The target was a CSD domain-containing protein from Vibrio.

Target sequence: MSVLGKIIDLDAKHGYGFIEDESSDDKVFFHVRDMRAYASEAHINELVEFDVEADMYGCRIALNISPTVMK

Starting nanobody (VHH) binder, numbered sequentially along the chain: QVQLVESGGGLVQAGGSLRLSCAASGFTDSIMRVAWFRRAPGKEREFVAAIFWYFGVSFYTDSVKGRFTISRDHAKNTVSLQMNSLRPEDTAVYYCAAQVDREGINPEPDYWGQGTRVTVSA

Modelled complex:
């Protein structure tokens, strides 16, 4: 089940950032490696859909990230 | 290499407060995330709180939410853990740990401090 959100933080040098999940107060971590086709084109305010996993410390991580048009 | 040194531990009564500090040195530009872990006597080390070094995004284990606050100070290369409303169950050795690169879902910290002891008396 995909989750929708918007990229709000991006460190292009290190290749990671955070997505604001529309359904949650928590930010979701992402790395550009987990973006399907557009890692080099990631940008702030980009609308994405993604799967969420939690790491062993409870940090939410976005996987299988694709651009989308979110309502 | 990154070196981490914790400080601020001590003895405090239940309901009291302590502020822990973790000083980072060496190749600190490579740090992505700094976390606090703790190990109570006879127990496994457990996650407490973490903060992403450059973004300031933080998260906490459920048992400390609302009581502990993690923060960072780039000018001093430090991460702090403000611990309020302390309980005897918070008694542990607290370790600072740093993660410099992230790959996959469950990355282990790359560097660990020596730990600082916190004792909360009833």
């Amino acid at each position: 089940m995909s989750v929708l959100g918007k990229i709000i933080d991006l460190d292009a040098k290190h290749g990671y950032g955070f997505i604001e999940d529309e359904s949650s107060d928590d930010k979701v971590f992402f790395h550009v490696r987990d973006m399907r086709a557009y890692a080099s084109e990631a940008h702030i305010n980009e609308l994405v859909e993604f799967d969420v996993e939690a790491d062993m410390y409870g940090c939410r991580i976005a996987l299988n990230i694709s651009p989308t048009v979110m309502k | 290499q990154v070196q981490l040194v914790e400080s601020g531990g001590g003895l405090v009564q239940a309901g009291g407060s302590l502020r822990l500090s973790c000083a980072a040195s060496g190749f600190t530009d490579s740090i992505m995330r700094v976390a606090w872990f703790r190990r109570a006597p006879g127990k496994e080390r457990e996650f407490v709180a973490a903060i992403f070094w450059y973004f300031g995004v933080s998260f906490y284990t459920d048992s400390v939410k609302g009581r502990f606050t993690i923060s960072r100070d780039h000018a001093k290369n430090t991460v702090s853990l403000q611990m309020n409303s302390l309980r005897p169950e918070d008694t542990a050795v607290y370790y600072c740990a740093a993660q410099v690169d992230r790959e996959g879902i469950n990355p282990e910290p790359d560097y660990w401090g020596q730990g600082t002891r916190v004792t909360v008396s009833a």

No experiments stand behind the structures or binding outcomes described here; all are computed predictions.

## Variant 1: F52Y+F55G

Both replacements lay in CDR2 of the starting design, the first template. Binder F52 packed against target F18, F29 and C59, while F55 covered target D9, L10, D11, Y16, G17 and F18. The pair was predicted to leave the stability of the complex about unchanged. Y52 kept both aromatic partners, but G55 only grazed target D9, and the contacts did not explain why this loss was tolerated. The template was retained.

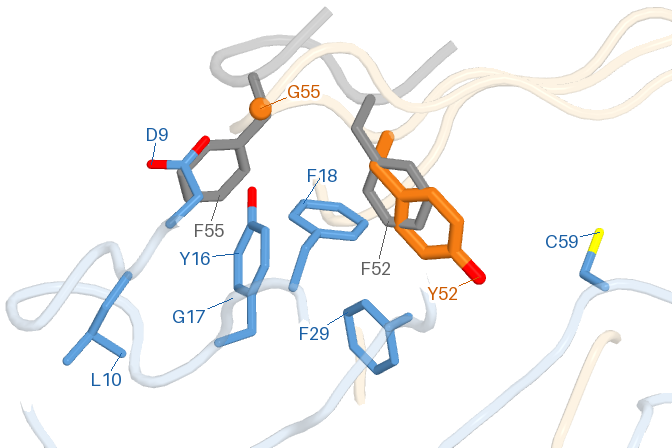
F52Y+F55G is shown with old side chains in gray, new ones in orange, and target residues, including D9, Y16, F18 and F29, in blue. The close-ups each come from a single predicted structure, whose polar contacts are dashed; some don't hold up in repeat predictions, and the text doesn't count them.

## Variant 2: E103V

Binder E103, in CDR3, made only marginal contact with target R33. The computed verdict on E103V was essentially unchanged binding. Valine found no steady partner, suggesting that neither side chain contributed much, and it was not adopted.

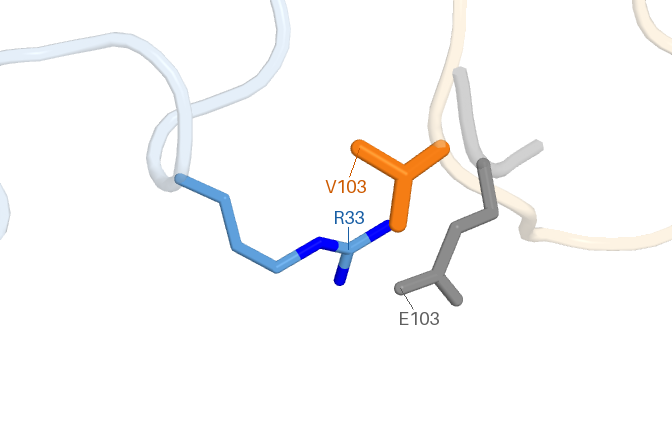
E103V is shown beside target R33.

## Variant 3: F55R+F59I

In CDR2, binder F55 covered the target patch around D9 and F18, and F59 rested on target C59. For predicted binding, F55R+F59I was neutral. R55 formed a salt bridge with target D9 and packed against D11, Y16 and F18, while I59 kept the cysteine contact. Arginine plausibly suited a patch that is both acidic and aromatic, but the template stayed as it was.

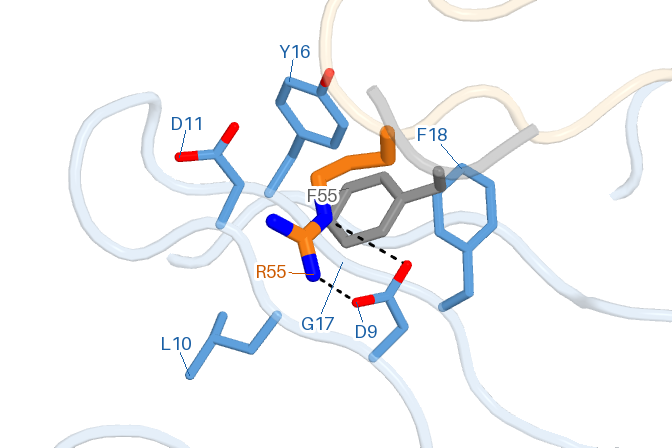
F55R is shown with target D9, D11, Y16 and F18.

## Variant 4: Y54K

Binder Y54, in CDR2, lay against target H14. When modelled, Y54K helped binding, and the variant became the template. K54 packed against target D11 and formed a salt bridge with it, so charge pairing was the likely source of the gain. Elsewhere, binder F59 reached target F18 and binder P109 reached target Y57, while F55 lost target G17.

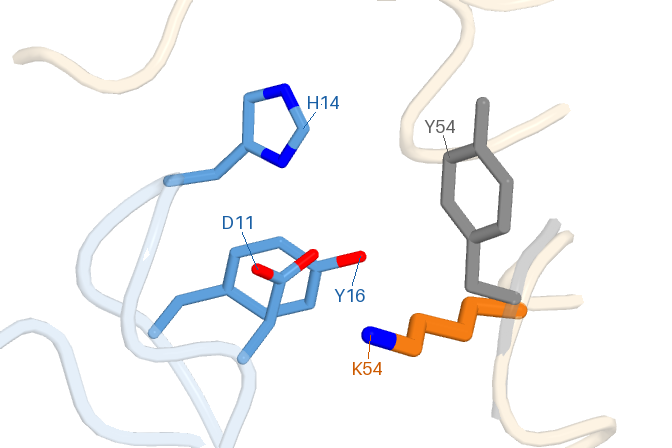
Y54K is shown with target D11, H14 and Y16.

## Variant 5: N106Q

In the new template, CDR3 residue N106 contacted target D55 and hydrogen-bonded to the backbone of target M56. N106Q was predicted to be neutral for binding and was not kept. The longer glutamine only brushed M56, which suggested that the asparagine contacts were dispensable.

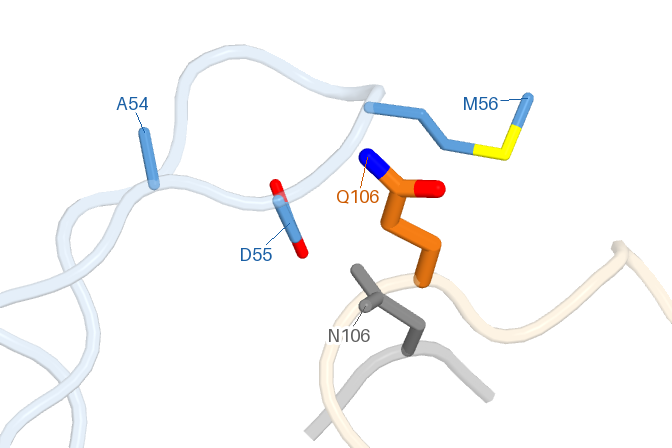
N106Q is shown near target A54, D55 and M56.

## Variant 6: P109L

Binder P109, in CDR3, sat against target Y57. P109L left the modelled complex about as stable as before, and the template stood. Leucine kept the tyrosine contact, although binder N106 lost its hydrogen bond to target M56. One aliphatic side chain apparently served as well as the other.

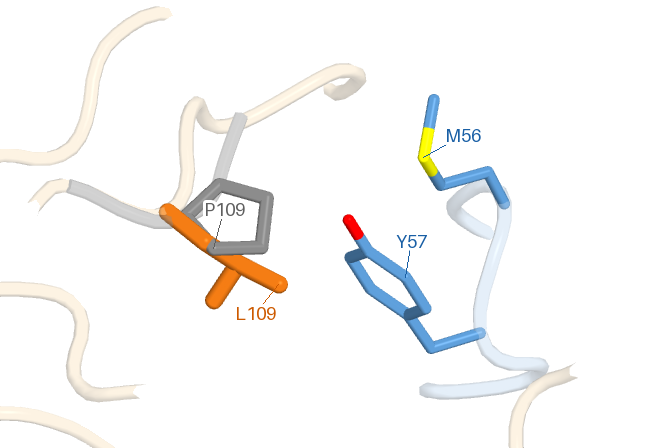
P109L is shown with target M56 and Y57.

## Variant 7: R102F

CDR3 residue R102 scarcely reached target H31 in this template. The prediction for R102F was little change in binding. Phenylalanine packed against target F29, H31 and R33, but binder N106 lost its hydrogen bond and P109 lost target Y57. These gains and losses may have cancelled, and the replacement was not carried forward.

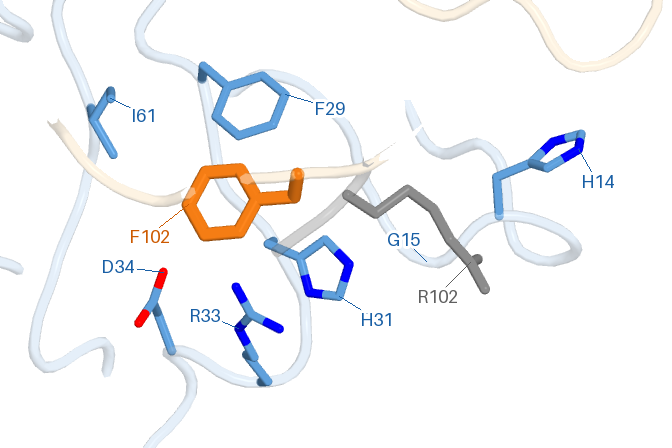
R102F is shown among target residues including F29, H31 and R33.

## Variant 8: F55R+P107V

Binder F55 in CDR2 covered target D9, L10, D11, Y16 and F18, while P107 in CDR3 lightly touched target M56 and Y57. As far as predicted binding went, F55R+P107V was detrimental and was discarded. R55 formed salt bridges with target D9 and D11, binder K54 lost its hold on D11, and V107 remained peripheral. Because R55 had been tolerated alongside Y54, competition between neighbouring positive charges was a plausible cause, although an effect of P107V could not be excluded.

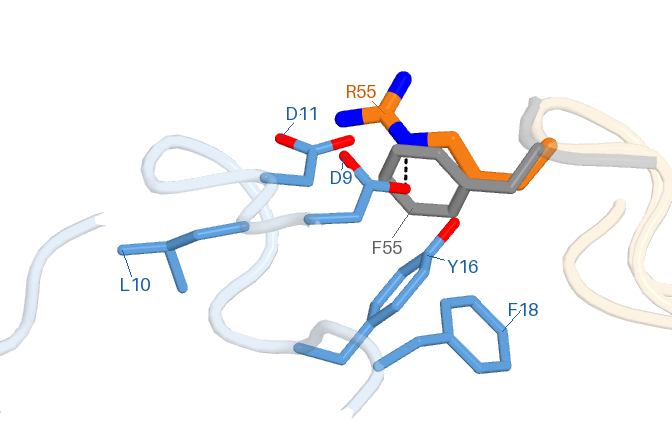
F55R is shown against target D9, L10, D11, Y16 and F18.

## Variant 9: A50V+P107W

Binder A50 in CDR2 grazed target Y57, and P107 in CDR3 grazed target M56 and Y57. In the calculation, A50V+P107W neither helped nor hurt binding, so the template was retained. V50 had no stable contact, whereas W107 reached target F29. Loss of the hydrogen bond from binder N106 may have offset the added aromatic packing.

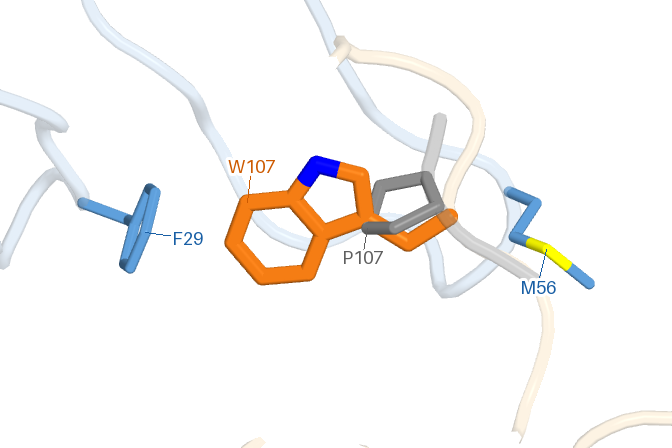
P107W is shown with target F29 and M56.

## Variant 10: R102G+P109F

Within CDR3, R102 made slight contact with target H31, and P109 rested on target Y57. R102G+P109F was predicted to be favorable for binding, and both replacements entered the template. F109 packed against Y57, and the backbones of binder G102 and E103 hydrogen-bonded to target H31 and R33, respectively. Binder I105 and P107 gained packing, while F59 and N106 each lost an interaction. Glycine may have let the loop settle differently while phenylalanine offered Y57 an aromatic partner, but the effects were not separated.

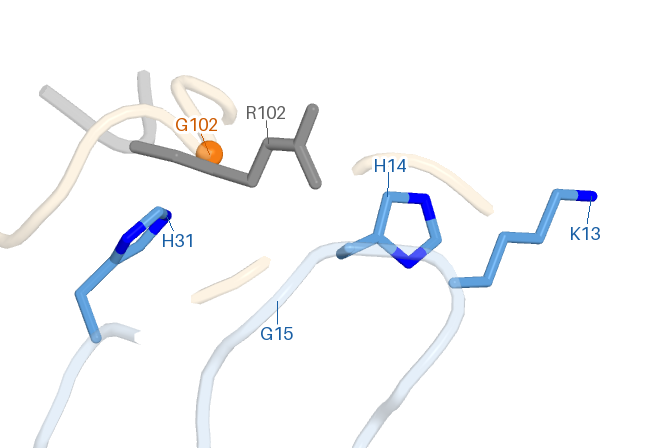
R102G is shown near target K13, H14, G15 and H31.

## Variant 11: M32L

Binder M32, in CDR1, touched target Y16 and F29. M32L had little effect on the computed stability of the complex and was not adopted. Leucine retained only Y16, implying that the longer reach of methionine to F29 added little.

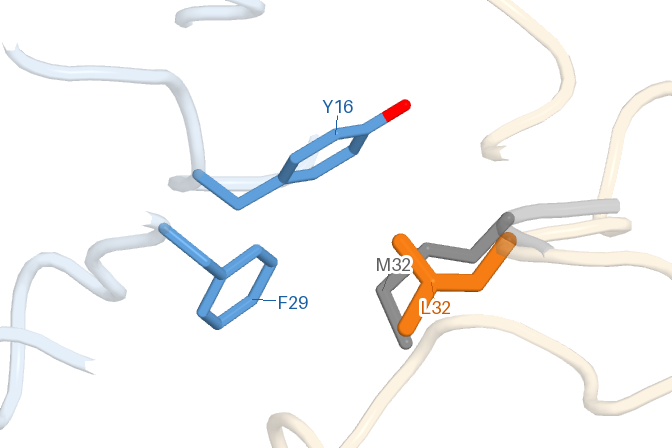
M32L is shown with target Y16 and F29.

## Variant 12: F55M+P107A

Binder F55 in CDR2 still covered the target patch around D11 and F18. P107 in CDR3 now packed against target M56 and made a backbone hydrogen bond to target Y57. The computed verdict on F55M+P107A was greatly reduced binding, and the template was kept. Methionine preserved the contacts of F55, but A107 had no steady partner, and binder K54 lost its packing on target D11. The rigid proline may have been holding CDR3 in position, though M55 could also have contributed by disturbing K54.

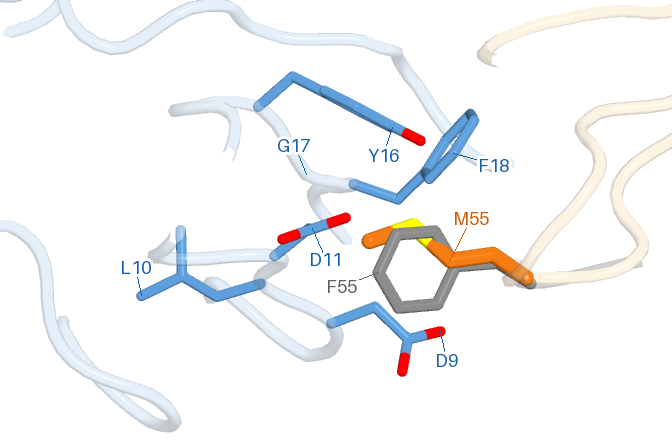
F55M is shown with target D9, D11, Y16 and F18.

## Variant 13: G102W

CDR3 residue G102 engaged target H31 through a backbone hydrogen bond. In terms of expected binding, G102W was neutral and was not retained. Tryptophan spread across target F29, H31, R33 and D34, while binder E103 lost its hydrogen bond and I105 traded packing on target F29 and I61 for a backbone bond to M56. The loop apparently exchanged one set of contacts for a comparable one, so glycine was not essential.

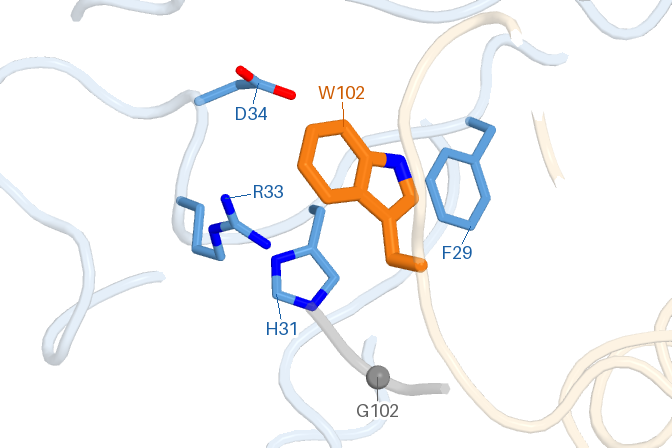
G102W is shown with target F29, H31, R33 and D34, with the old binder laid onto the new pose.

## Variant 14: F52L+G104L

Binder F52 in CDR2 lay against target F18, F29 and C59, and G104 in CDR3 just reached target H31. When modelled, F52L+G104L hurt binding severely and was rejected. The variant could not be placed on the target with confidence, so no new contacts could be assigned. Lost aromatic packing and crowding of CDR3 by leucine were both possible causes.

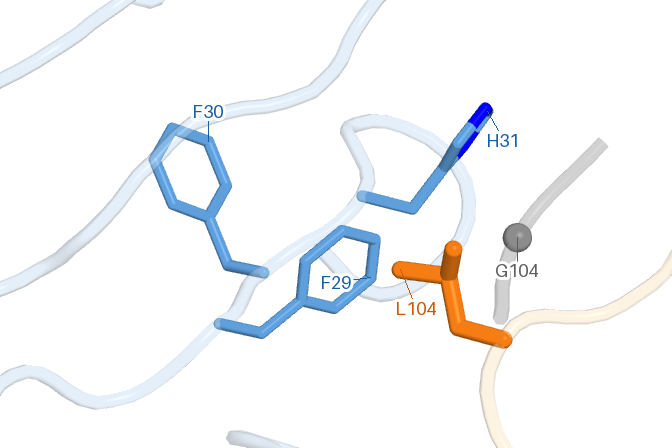
G104L is shown near target F29, F30 and H31, with the variant laid onto the template's pose.

## Variant 15: V57I+I105L

Binder V57 in CDR2 contacted target F18 and K27, and I105 in CDR3 contacted target F29, C59 and I61. V57I+I105L was neutral for predicted binding, and the template stood. Both new side chains kept the same partners, as seemed reasonable for conservative exchanges between aliphatic residues.

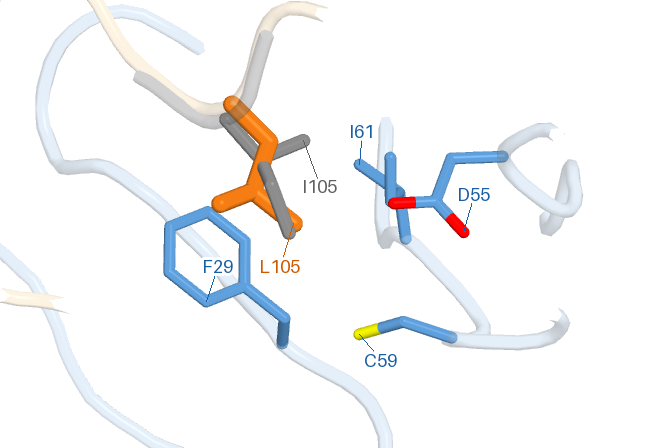
I105L is shown with target F29, D55, C59 and I61.

## Variant 16: E103H+I105K

In CDR3, the E103 backbone hydrogen-bonded to target R33, and I105 lay on target F29, C59 and I61. E103H+I105K was predicted to stabilize the complex and became the template. H103 packed against target H31, R33 and D34, with a hydrogen bond to D34. K105 formed a salt bridge with target E53 and a backbone-to-backbone hydrogen bond with target M56. Binder D101 also took over from G102 in bonding to H31. A better match to the target's acidic residues probably underlay the gain, although neither replacement was tested alone.

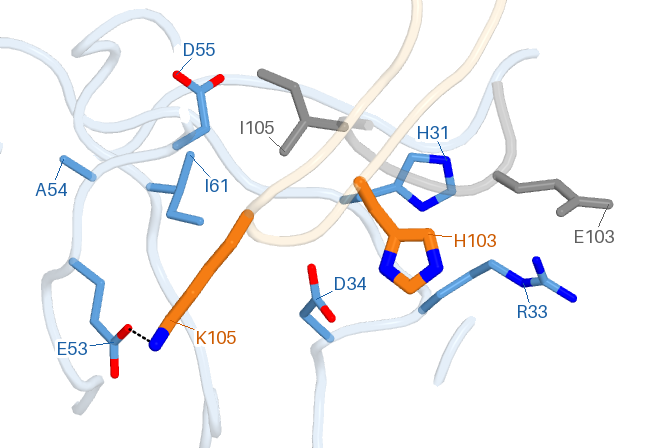
E103H+I105K is shown with target H31, R33, D34 and E53, with the old binder laid onto the new pose.

## Variant 17: G102L+F109H

CDR3 residue G102 now only skimmed target F29 and H31, while F109 packed against target Y57. The prediction for G102L+F109H was sharply reduced binding, and neither replacement was kept. L102 contacted target F29, but H109 had no stable partner. Binder D29, M32 and D101 also lost their interactions with target K13, F29 and H31, respectively. Since earlier templates had tolerated bulky residues at position 102, the more polar histidine was the likelier cause, but this was not isolated.

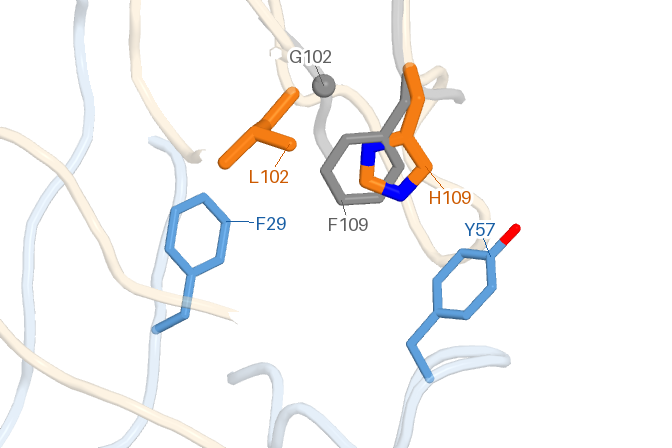
G102L+F109H is shown with target F29 and Y57.

## Variant 18: D29N+G104A

Binder D29 in CDR1 formed a salt bridge with target K13, and G104 in CDR3 lay at the edge of target D34, D55 and I61. For modelled binding, D29N+G104A was detrimental, and the template was retained. Uncharged N29 lost the salt bridge and only brushed target H14. A104 packed against target F29 and I61, but binder D101 lost its hydrogen bond, and H103 and K105 lost some packing. The missing charge, a shifted loop, or both could have been responsible.

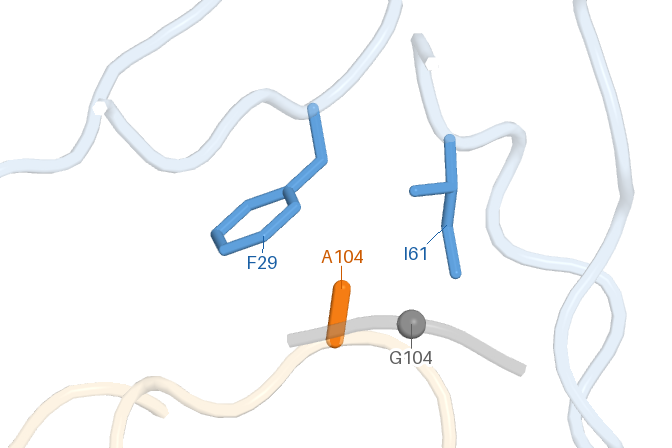
G104A is shown with target F29 and I61.

## Final design and target preferences

The best design was variant 16, which carried Y54K+R102G+E103H+I105K+P109F. Its predicted binding was far better than that of the starting design, and its interface was modelled with moderate confidence.

Final sequence: QVQLVESGGGLVQAGGSLRLSCAASGFTDSIMRVAWFRRAPGKEREFVAAIFWKFGVSFYTDSVKGRFTISRDHAKNTVSLQMNSLRPEDTAVYYCAAQVDGHGKNPEFDYWGQGTRVTVSA

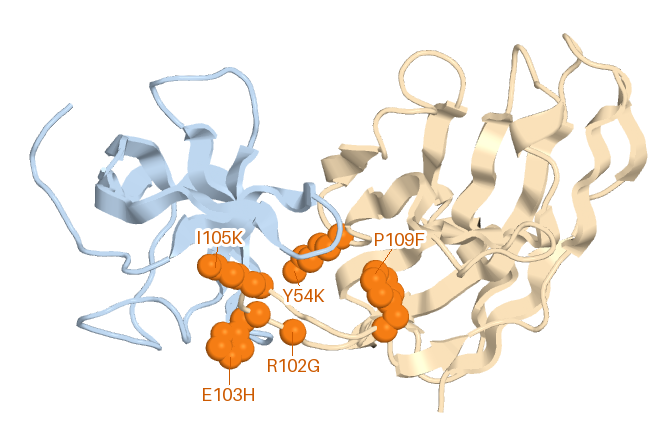
The whole final complex is shown with the target in pale blue, the binder in pale orange, and side chains that differ from the start as orange spheres.

The predictions favored a binder that covered two aromatic regions of the target with hydrophobic side chains. Binder M32, F52, F55 and V57 lay over target Y16, F18 and F29, while framework F37 and F47 joined F59, P107 and F109 around target Y57. Around these regions, the favored design paired complementary charges: binder K54 with target D11, binder K105 with target E53, binder D29 with target K13, and binder R33 with target D55. Binder D101 and H103 added hydrogen bonds to target H31 and D34. Only the benefit of K54 was shown by a single replacement.

Extra contact alone did not ensure better predicted binding, as the aromatic replacements at binder position 102 showed. The changes to avoid all came in pairs, so their individual costs remained uncertain. The predictions disfavored replacing F55 and P107 together, placing histidine at 109 alongside leucine at 102, and enlarging G104 while removing either the ring of F52 or the charge of D29.